# Substitutions in a minibinder against a Comamonas DUF3168 protein

The target is a DUF3168 domain-containing protein from Comamonas.

Target sequence: MNPNLIDAALESHLLTLPGAPSIAWEDVAFTPTVGQAYLQVNQLRNTPIDHAESLDVREDRGILQVTVVHPAGSGKVAALDLAHKVAQHFALGTRLEFAGGAVTVYHSPDIGTAYPDEGWLRIPVSIRWTTA

Starting binder: GKKKKKEEEALLKQMERQMRIIRLYLLAISEEQMEEIVEIIKKNHKHYKIFEEMFKEVVEEVRRKKKERKQ

In silico complex, binder last:
């Protein structure tokens, strides 16, 4: 399946998040606004699964990583709330259909450990997807 | 000044990337799904006013291309 279309489906779905903050897309310059949370996106692609008995069947897998980047200094409640909203938006079974296929979230998103970084608090949300 | 101009350039690059993402996906889904997503983005995106004109142009382009394929 075309990787650009997989990415486009996942990233377009992220744009429909209610109250979505600014998004820092991969390999594009981003200037954070002081005091405002944003989401940082990374696409982590796994080795495809080729089904040897059927050479025309291929399963792509990967992780859409959405990192909540929130102003530090007020605890983590607001940042975790945003991380939770991202996770719920990509709940297990979310299916993004398009011509020629679909991308499905096959695992409940994993909300990772909050960690500090230069006046920001970061919480990674890992969304496991497949094309099968 | 120089700092303000750099911030505007970064914002513009982010918006252009966002428009390419949206265009690619909207072309690949049904008209019904497209119209739902368009309305959701208008309602949900915190900074919609900033990119409204770019987004409207993309949506009209996609509508035109879908109409051409069906006819």
């Amino acid at each position: 399946m075309n990787p650009n279309l997989i990415d486009a489906a996942l990233e377009s779905h992220l744009l429909t998040l209610p109250g979505a903050p600014s998004i820092a897309w991969e390999d594009v310059a981003f200037t954070p606004t002081v005091g405002q949370a944003y989401l940082q996106v990374n696409q982590l692609r796994n080795t495809p699964i080729d089904h040897a008995e059927s050479l025309d069947v291929r399963e792509d897998r990967g992780i859409l990583q959405v990192t909540v980047v929130h102003p530090a200094g007020s605890g983590k409640v607001a940042a975790l709330d945003l991380a939770h909203k991202v996770a719920q938006h990509f709940a297990l079974g979310t299916r993004l259909e398009f011509a020629g296929g679909a991308v499905t979230v096959y695992h409940s998103p994993d909300i990772g450990t909050a960690y500090p970084d230069e006046g920001w608090l970061r919480i990674p949300v890992s969304i496991r997807w497949t094309t099968a | 000044g120089k700092k303000k101009k750099k911030e505007e350039e970064a914002l513009l690059k982010q918006m252009e990337r966002q428009m390419r993402i949206i265009r690619l996906y909207l072309l690949a889904i049904s008209e019904e799904q497209m119209e739902e997503i368009v309305e959701i983005i208008k309602k949900n995106h915190k900074h919609y006013k900033i990119f409204e004109e770019m987004f409207k142009e993309v949506v009209e382009e996609v509508r035109r291309k879908k109409k051409e394929r069906k006819q």

All structures and binding outcomes here come from computation, and none is an experimental measurement.

## 1. Q18K

Q18K, in the binder's first helix, gives a large predicted loss against the starting design. The glutamine rests on target L15, whereas the lysine forms a salt bridge with target E11 and lies against W25. Binder A10 also loses touch with target A29. A long, charged side chain may fit poorly here despite the new salt bridge, and the starting design remains the running best.

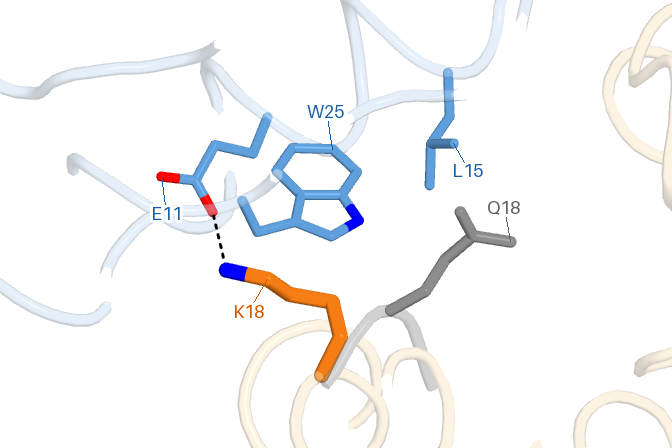
Q18K beside target E11, L15 and W25, with the old side chain in gray, the new one in orange and target residues in blue. Throughout, dashed lines are the polar contacts of just the one model drawn; the discussion ignores those that don't recur across predictions.

## 2. I41T

I41T, in the second helix, comes out far behind in the prediction. The isoleucine meets the helical target residue L15, but the smaller, more polar threonine only grazes target T16. A backbone hydrogen bond between binder N44 and target G19 disappears too. The second helix probably needs hydrophobic bulk here to sit against the target, so I41 stays.

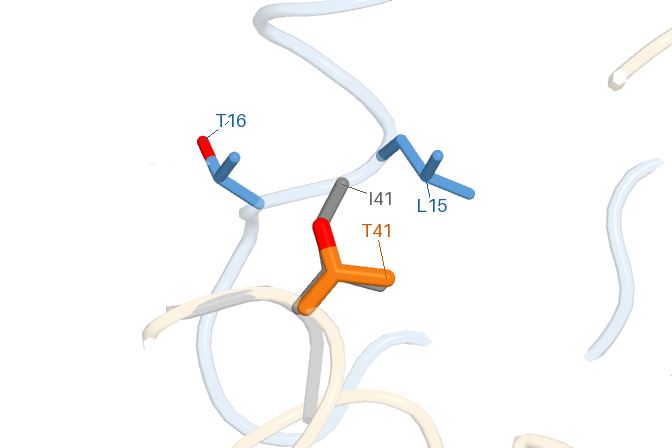
I41T with target L15 and T16.

## 3. Q14M

Q14M, in the first helix, is a much poorer predicted binder. The glutamine hydrogen-bonds to the backbone of target loop residues W25, V28 and A29, and touches V28 and F30. Methionine has a similar reach but lacks the amide, and retains only the F30 contact. Binder E7 and A10 also separate from target T31 and A29, which suggests that Q14 holds this end of the helix to the loop.

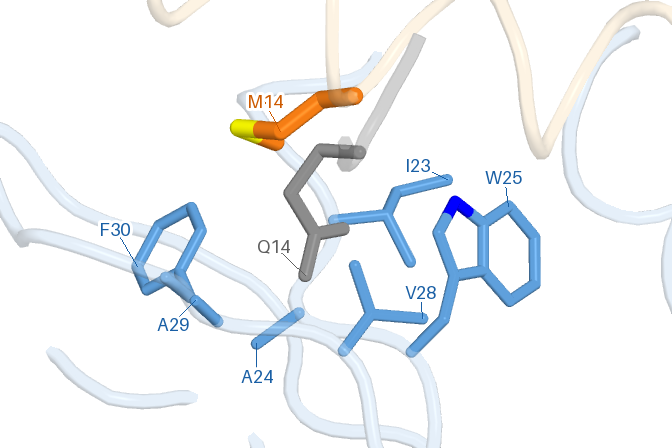
Q14M with the target loop from I23 to F30.

## 4. K13Y

K13Y, also in the first helix, is far inferior by the score. The lysine only brushes target V28, while the tyrosine makes fuller contact with it. However, binder Q14 loses its hydrogen bond to the V28 backbone, and binder E7 and A10 lose their contacts with the loop. The ring may be crowding out more useful interactions, and the variant is dropped.

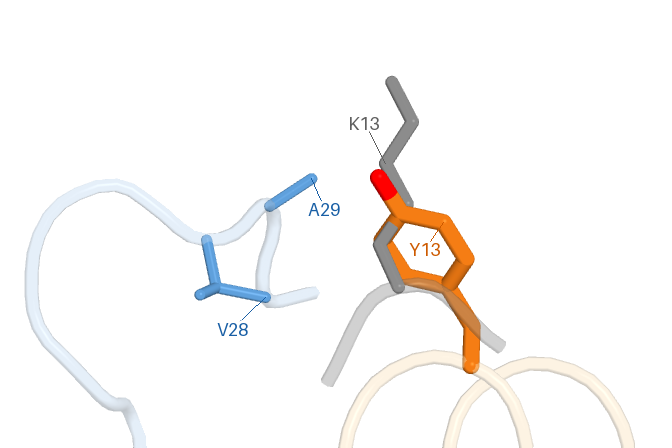
K13Y with target V28 and A29.

## 5. Q14H

Q14H brings a predicted loss. Histidine lies against target W25, V28 and F30 and hydrogen-bonds to the backbone of I23, but glutamine's bonds to the W25, V28 and A29 backbone are gone. So is the contact between binder A10 and target A29. The setback is milder than with methionine, perhaps because the polar ring partly stands in for the amide.

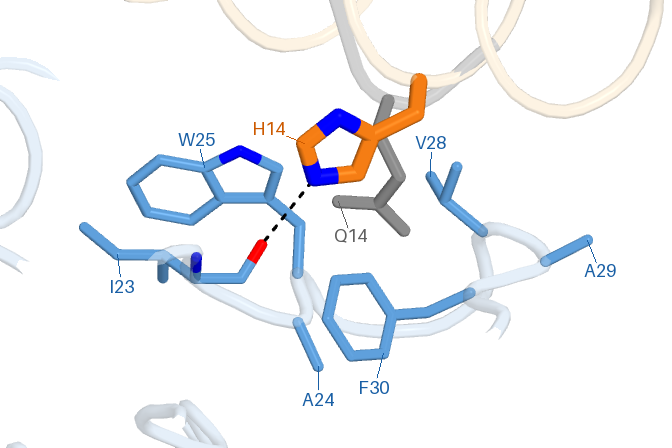
Q14H with target I23, A24, W25, V28, A29 and F30.

## 6. A10L

A10L, in the first helix, leaves the score about level. The alanine touches target A29, whereas the leucine just skims T31. Elsewhere, binder I41 and H45 gain contacts with target T16 and L15, while binder E7 and I22 lose theirs with target T31 and L15. The extra hydrophobic bulk seems to rearrange the interface without improving it, so the starting design is still the running best.

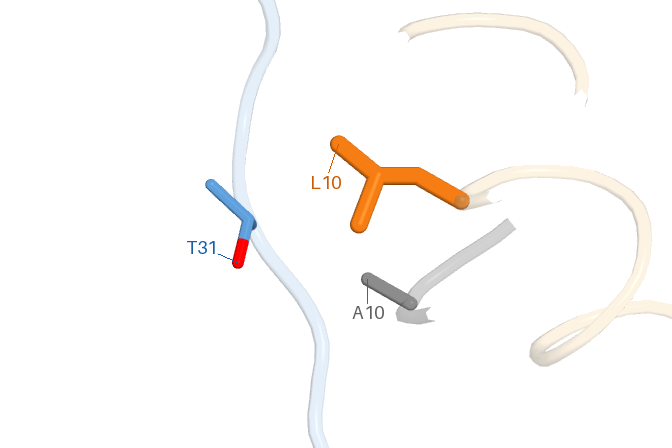
A10L near target T31, with the old binder superimposed on the new pose.

## 7. Q14G

Q14G falls far behind in the prediction. Without a side chain, this position loses its hydrogen bonds to the target loop and is only faintly in touch with W25 and V28. Binder A10 again parts from target A29. Glycine also tends to destabilize helices, although the missing amide is the likelier common thread among the substitutions tried here.

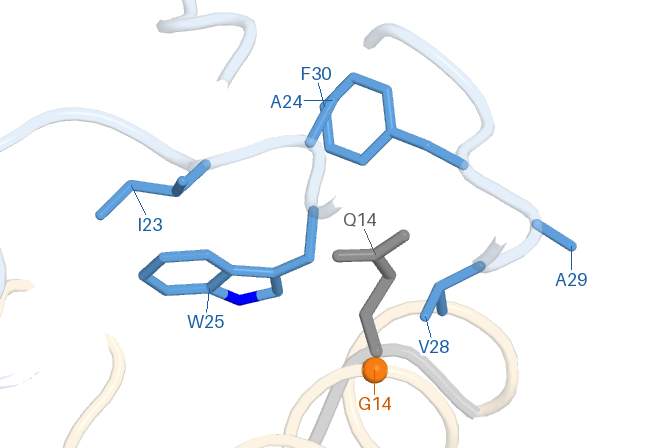
Q14G with the target loop spanning I23 to F30.

## 8. E7K

E7K, near the start of the first helix, gives a predicted gain and becomes the running best. Glutamate and lysine both lie against the target loop residue T31, so the contacts do not explain the difference. The reversed charge may suit the surroundings better, but no new salt bridge supports that reading.

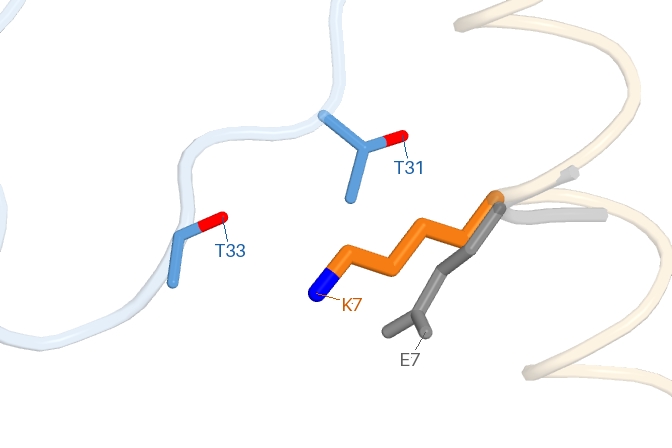
E7K with target T31 and T33.

## 9. I40Y

I40Y, in the second helix, is much inferior by the score to the E7K design. The isoleucine sits against target T16, at the end of a target helix. With tyrosine the complex cannot be modelled reliably, so its contacts are unknown. The ring may be too large for a spot that accommodates a compact, branched side chain, and I40 stays.

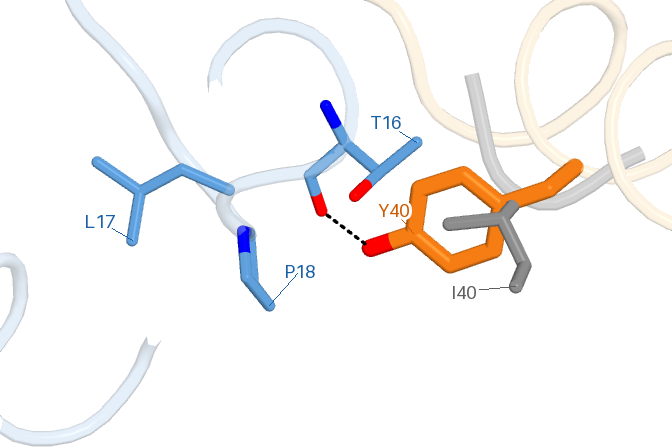
I40Y with target T16, L17 and P18.

## 10. Y25F

Y25F, in the first helix, is a poorer predicted binder. Both rings contact target A8, A9 and S12 on a helix and F98 on a strand, but only tyrosine can hydrogen-bond to the backbone of target E97. Binder I22 gains a contact with target S12, and binder Q18 loses a hydrogen bond that it makes to target W25 in the running best. Since the ring contacts survive, the missing hydroxyl is the likely cause.

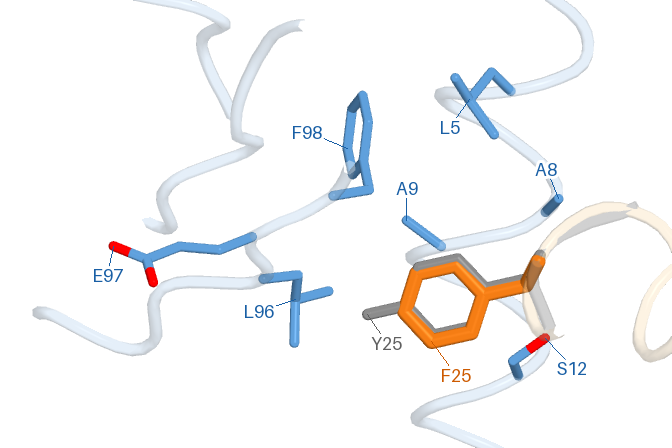
Y25F with target L5, A8, A9, S12 and L96 to F98.

## 11. L24A

L24A, in the first helix, produces a large predicted loss. The leucine covers target N4, L5 and A8 at the start of a target helix. The alanine variant has no trustworthy placement on the target, so its contacts cannot be compared. A methyl group is presumably too short to bury this patch, and the leucine is kept.

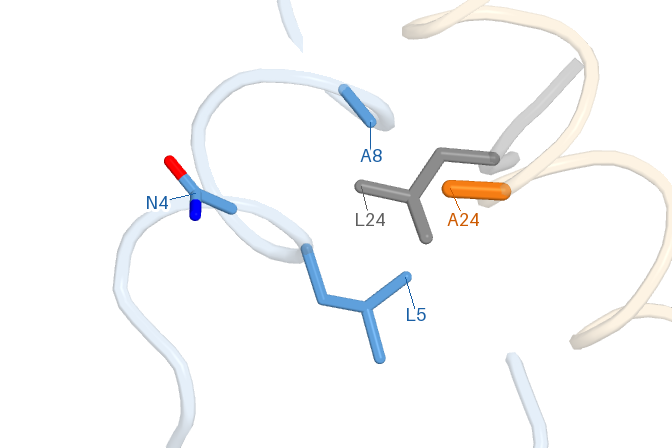
L24A with target N4, L5 and A8.

## 12. Q14I

Q14I comes out well behind the running best in the prediction, by a large margin. The glutamine touches target A24, W25, V28 and F30 and makes its hydrogen bonds to the loop backbone, while isoleucine reaches only F30. Binder I41 also loses target L15. As with methionine, a nonpolar side chain appears unable to replace those bonds.

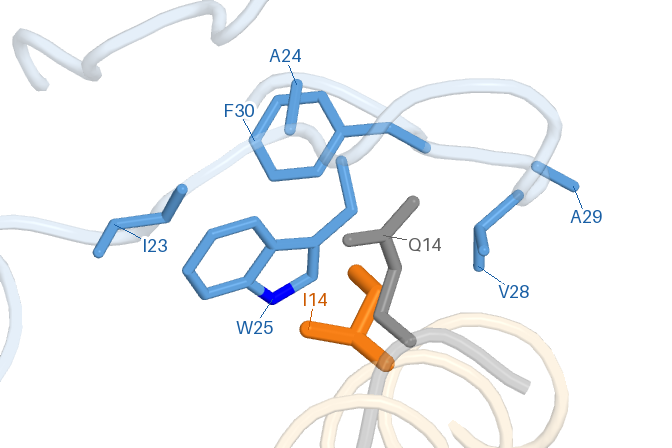
Q14I with target residues I23 to W25 and V28 to F30.

## 13. A10D

A10D is superior by the score, making E7K/A10D the running best. The aspartate keeps alanine's contact with target A29 and extends it to F30 and T31. It also hydrogen-bonds to both the backbone and the side chain of T31. Leucine brought no predicted benefit here, so the gain probably comes from a short hydrogen-bond acceptor meeting the loop's polar groups, more than from added size.

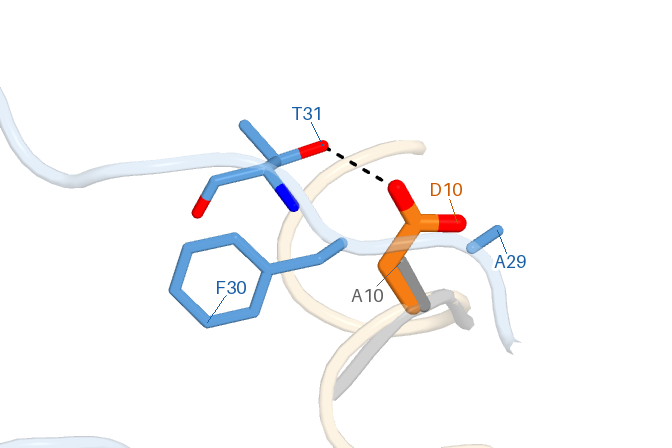
A10D with target A29, F30 and T31.

## 14. Y25N

Y25N is a far poorer predicted binder. The tyrosine spans target A8, A9, S12 and F98 and bonds to the E97 backbone, whereas the asparagine variant yields no dependable model of the complex. Asparagine is polar but much shorter. Together with the smaller loss for phenylalanine, this suggests that the ring provides the main support and the hydroxyl adds to it.

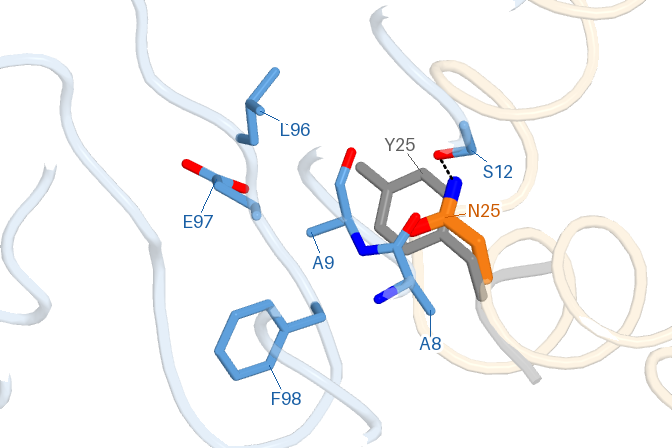
Y25N with target A8, A9, S12, L96, E97 and F98.

## 15. Q18S

Q18S comes out ahead in the prediction, and E7K/A10D/Q18S becomes the running best. Serine preserves the hydrogen bond to target W25 while giving up glutamine's packing against L15 and W25. Binder I21 gains contacts with target E11, S12 and W25. In exchange, binder N44 loses its backbone bond to target G19, and binder H47 leaves target S22. A small polar residue may let the helix settle closer, which would also fit the poor result with lysine.

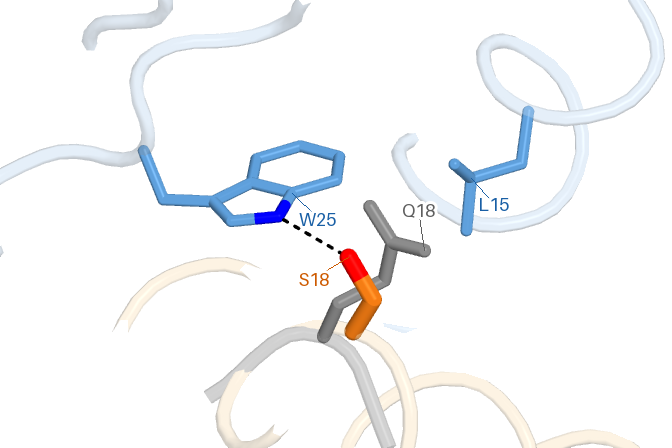
Q18S with target L15 and W25.

## 16. K6E

K6E, near the start of the first helix, leads to a large predicted loss and is not carried forward. The lysine has only marginal contact with target A29 and T31, and the glutamate only with T31, which explains little. The clearer changes are in the second helix: binder I41 leaves target L15, and binder N44 trades its hydrogen bonds to the L15 and L17 backbone for contact with target P18. The charge reversal may shift the whole pose.

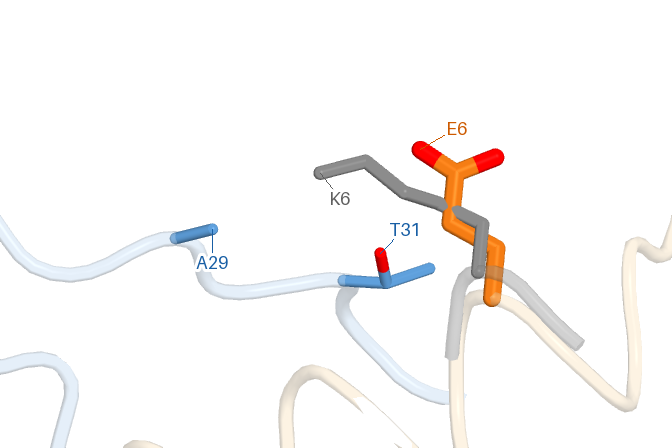
K6E with target A29 and T31.

## The resulting design and what the target favors

The overall best is E7K/A10D/Q18S, a far better predicted binder than the starting design, with a confidently modelled interface.

Final binder: GKKKKKKEEDLLKQMERSMRIIRLYLLAISEEQMEEIVEIIKKNHKHYKIFEEMFKEVVEEVRRKKKERKQ

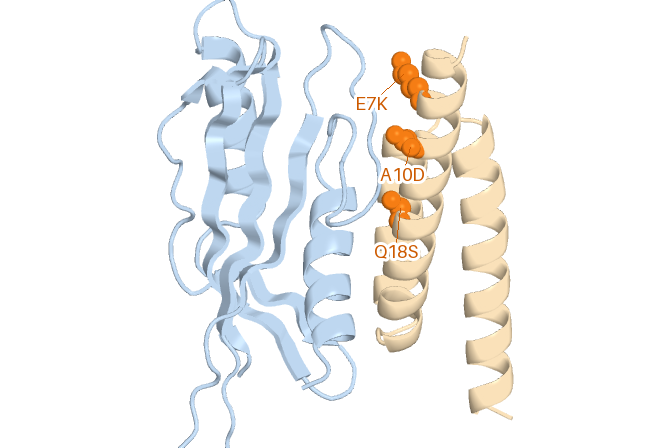
The whole final complex, with the target in pale blue, the binder in pale orange and the side chains that differ from the start as orange spheres.

Along the target loop from W25 to T33, the predictions favor well-placed polar side chains. Binder Q14 bonds to the loop backbone, and every replacement tried scores lower. Binder D10 bonds to target T31, and a small polar residue at binder position 18 bonds to target W25. Lysine is preferred to glutamate at binder positions 6 and 7, and in the final model K7 hydrogen-bonds to target T33. The gain with D10 argues against a general preference for positive charge.

Against the target helix from N4 to T16 and the neighboring strand, the predictions favor hydrophobic side chains of the right size. These are leucine at binder position 24, tyrosine with its hydroxyl at 25, and isoleucine at 40 and 41. Binder I21, I22, A28 and I29 also line this surface, and binder R17 forms a salt bridge with target E11, but none of these is tested by substitution.

The predictions disfavor shrinking binder L24, Y25 or I41, placing tyrosine at 13 or 40, and putting lysine at 18. An added contact, even a salt bridge, does not ensure a predicted gain, so each substitution is best judged by what it preserves across the whole interface, especially the hydrogen bonds from binder Q14 to the target loop.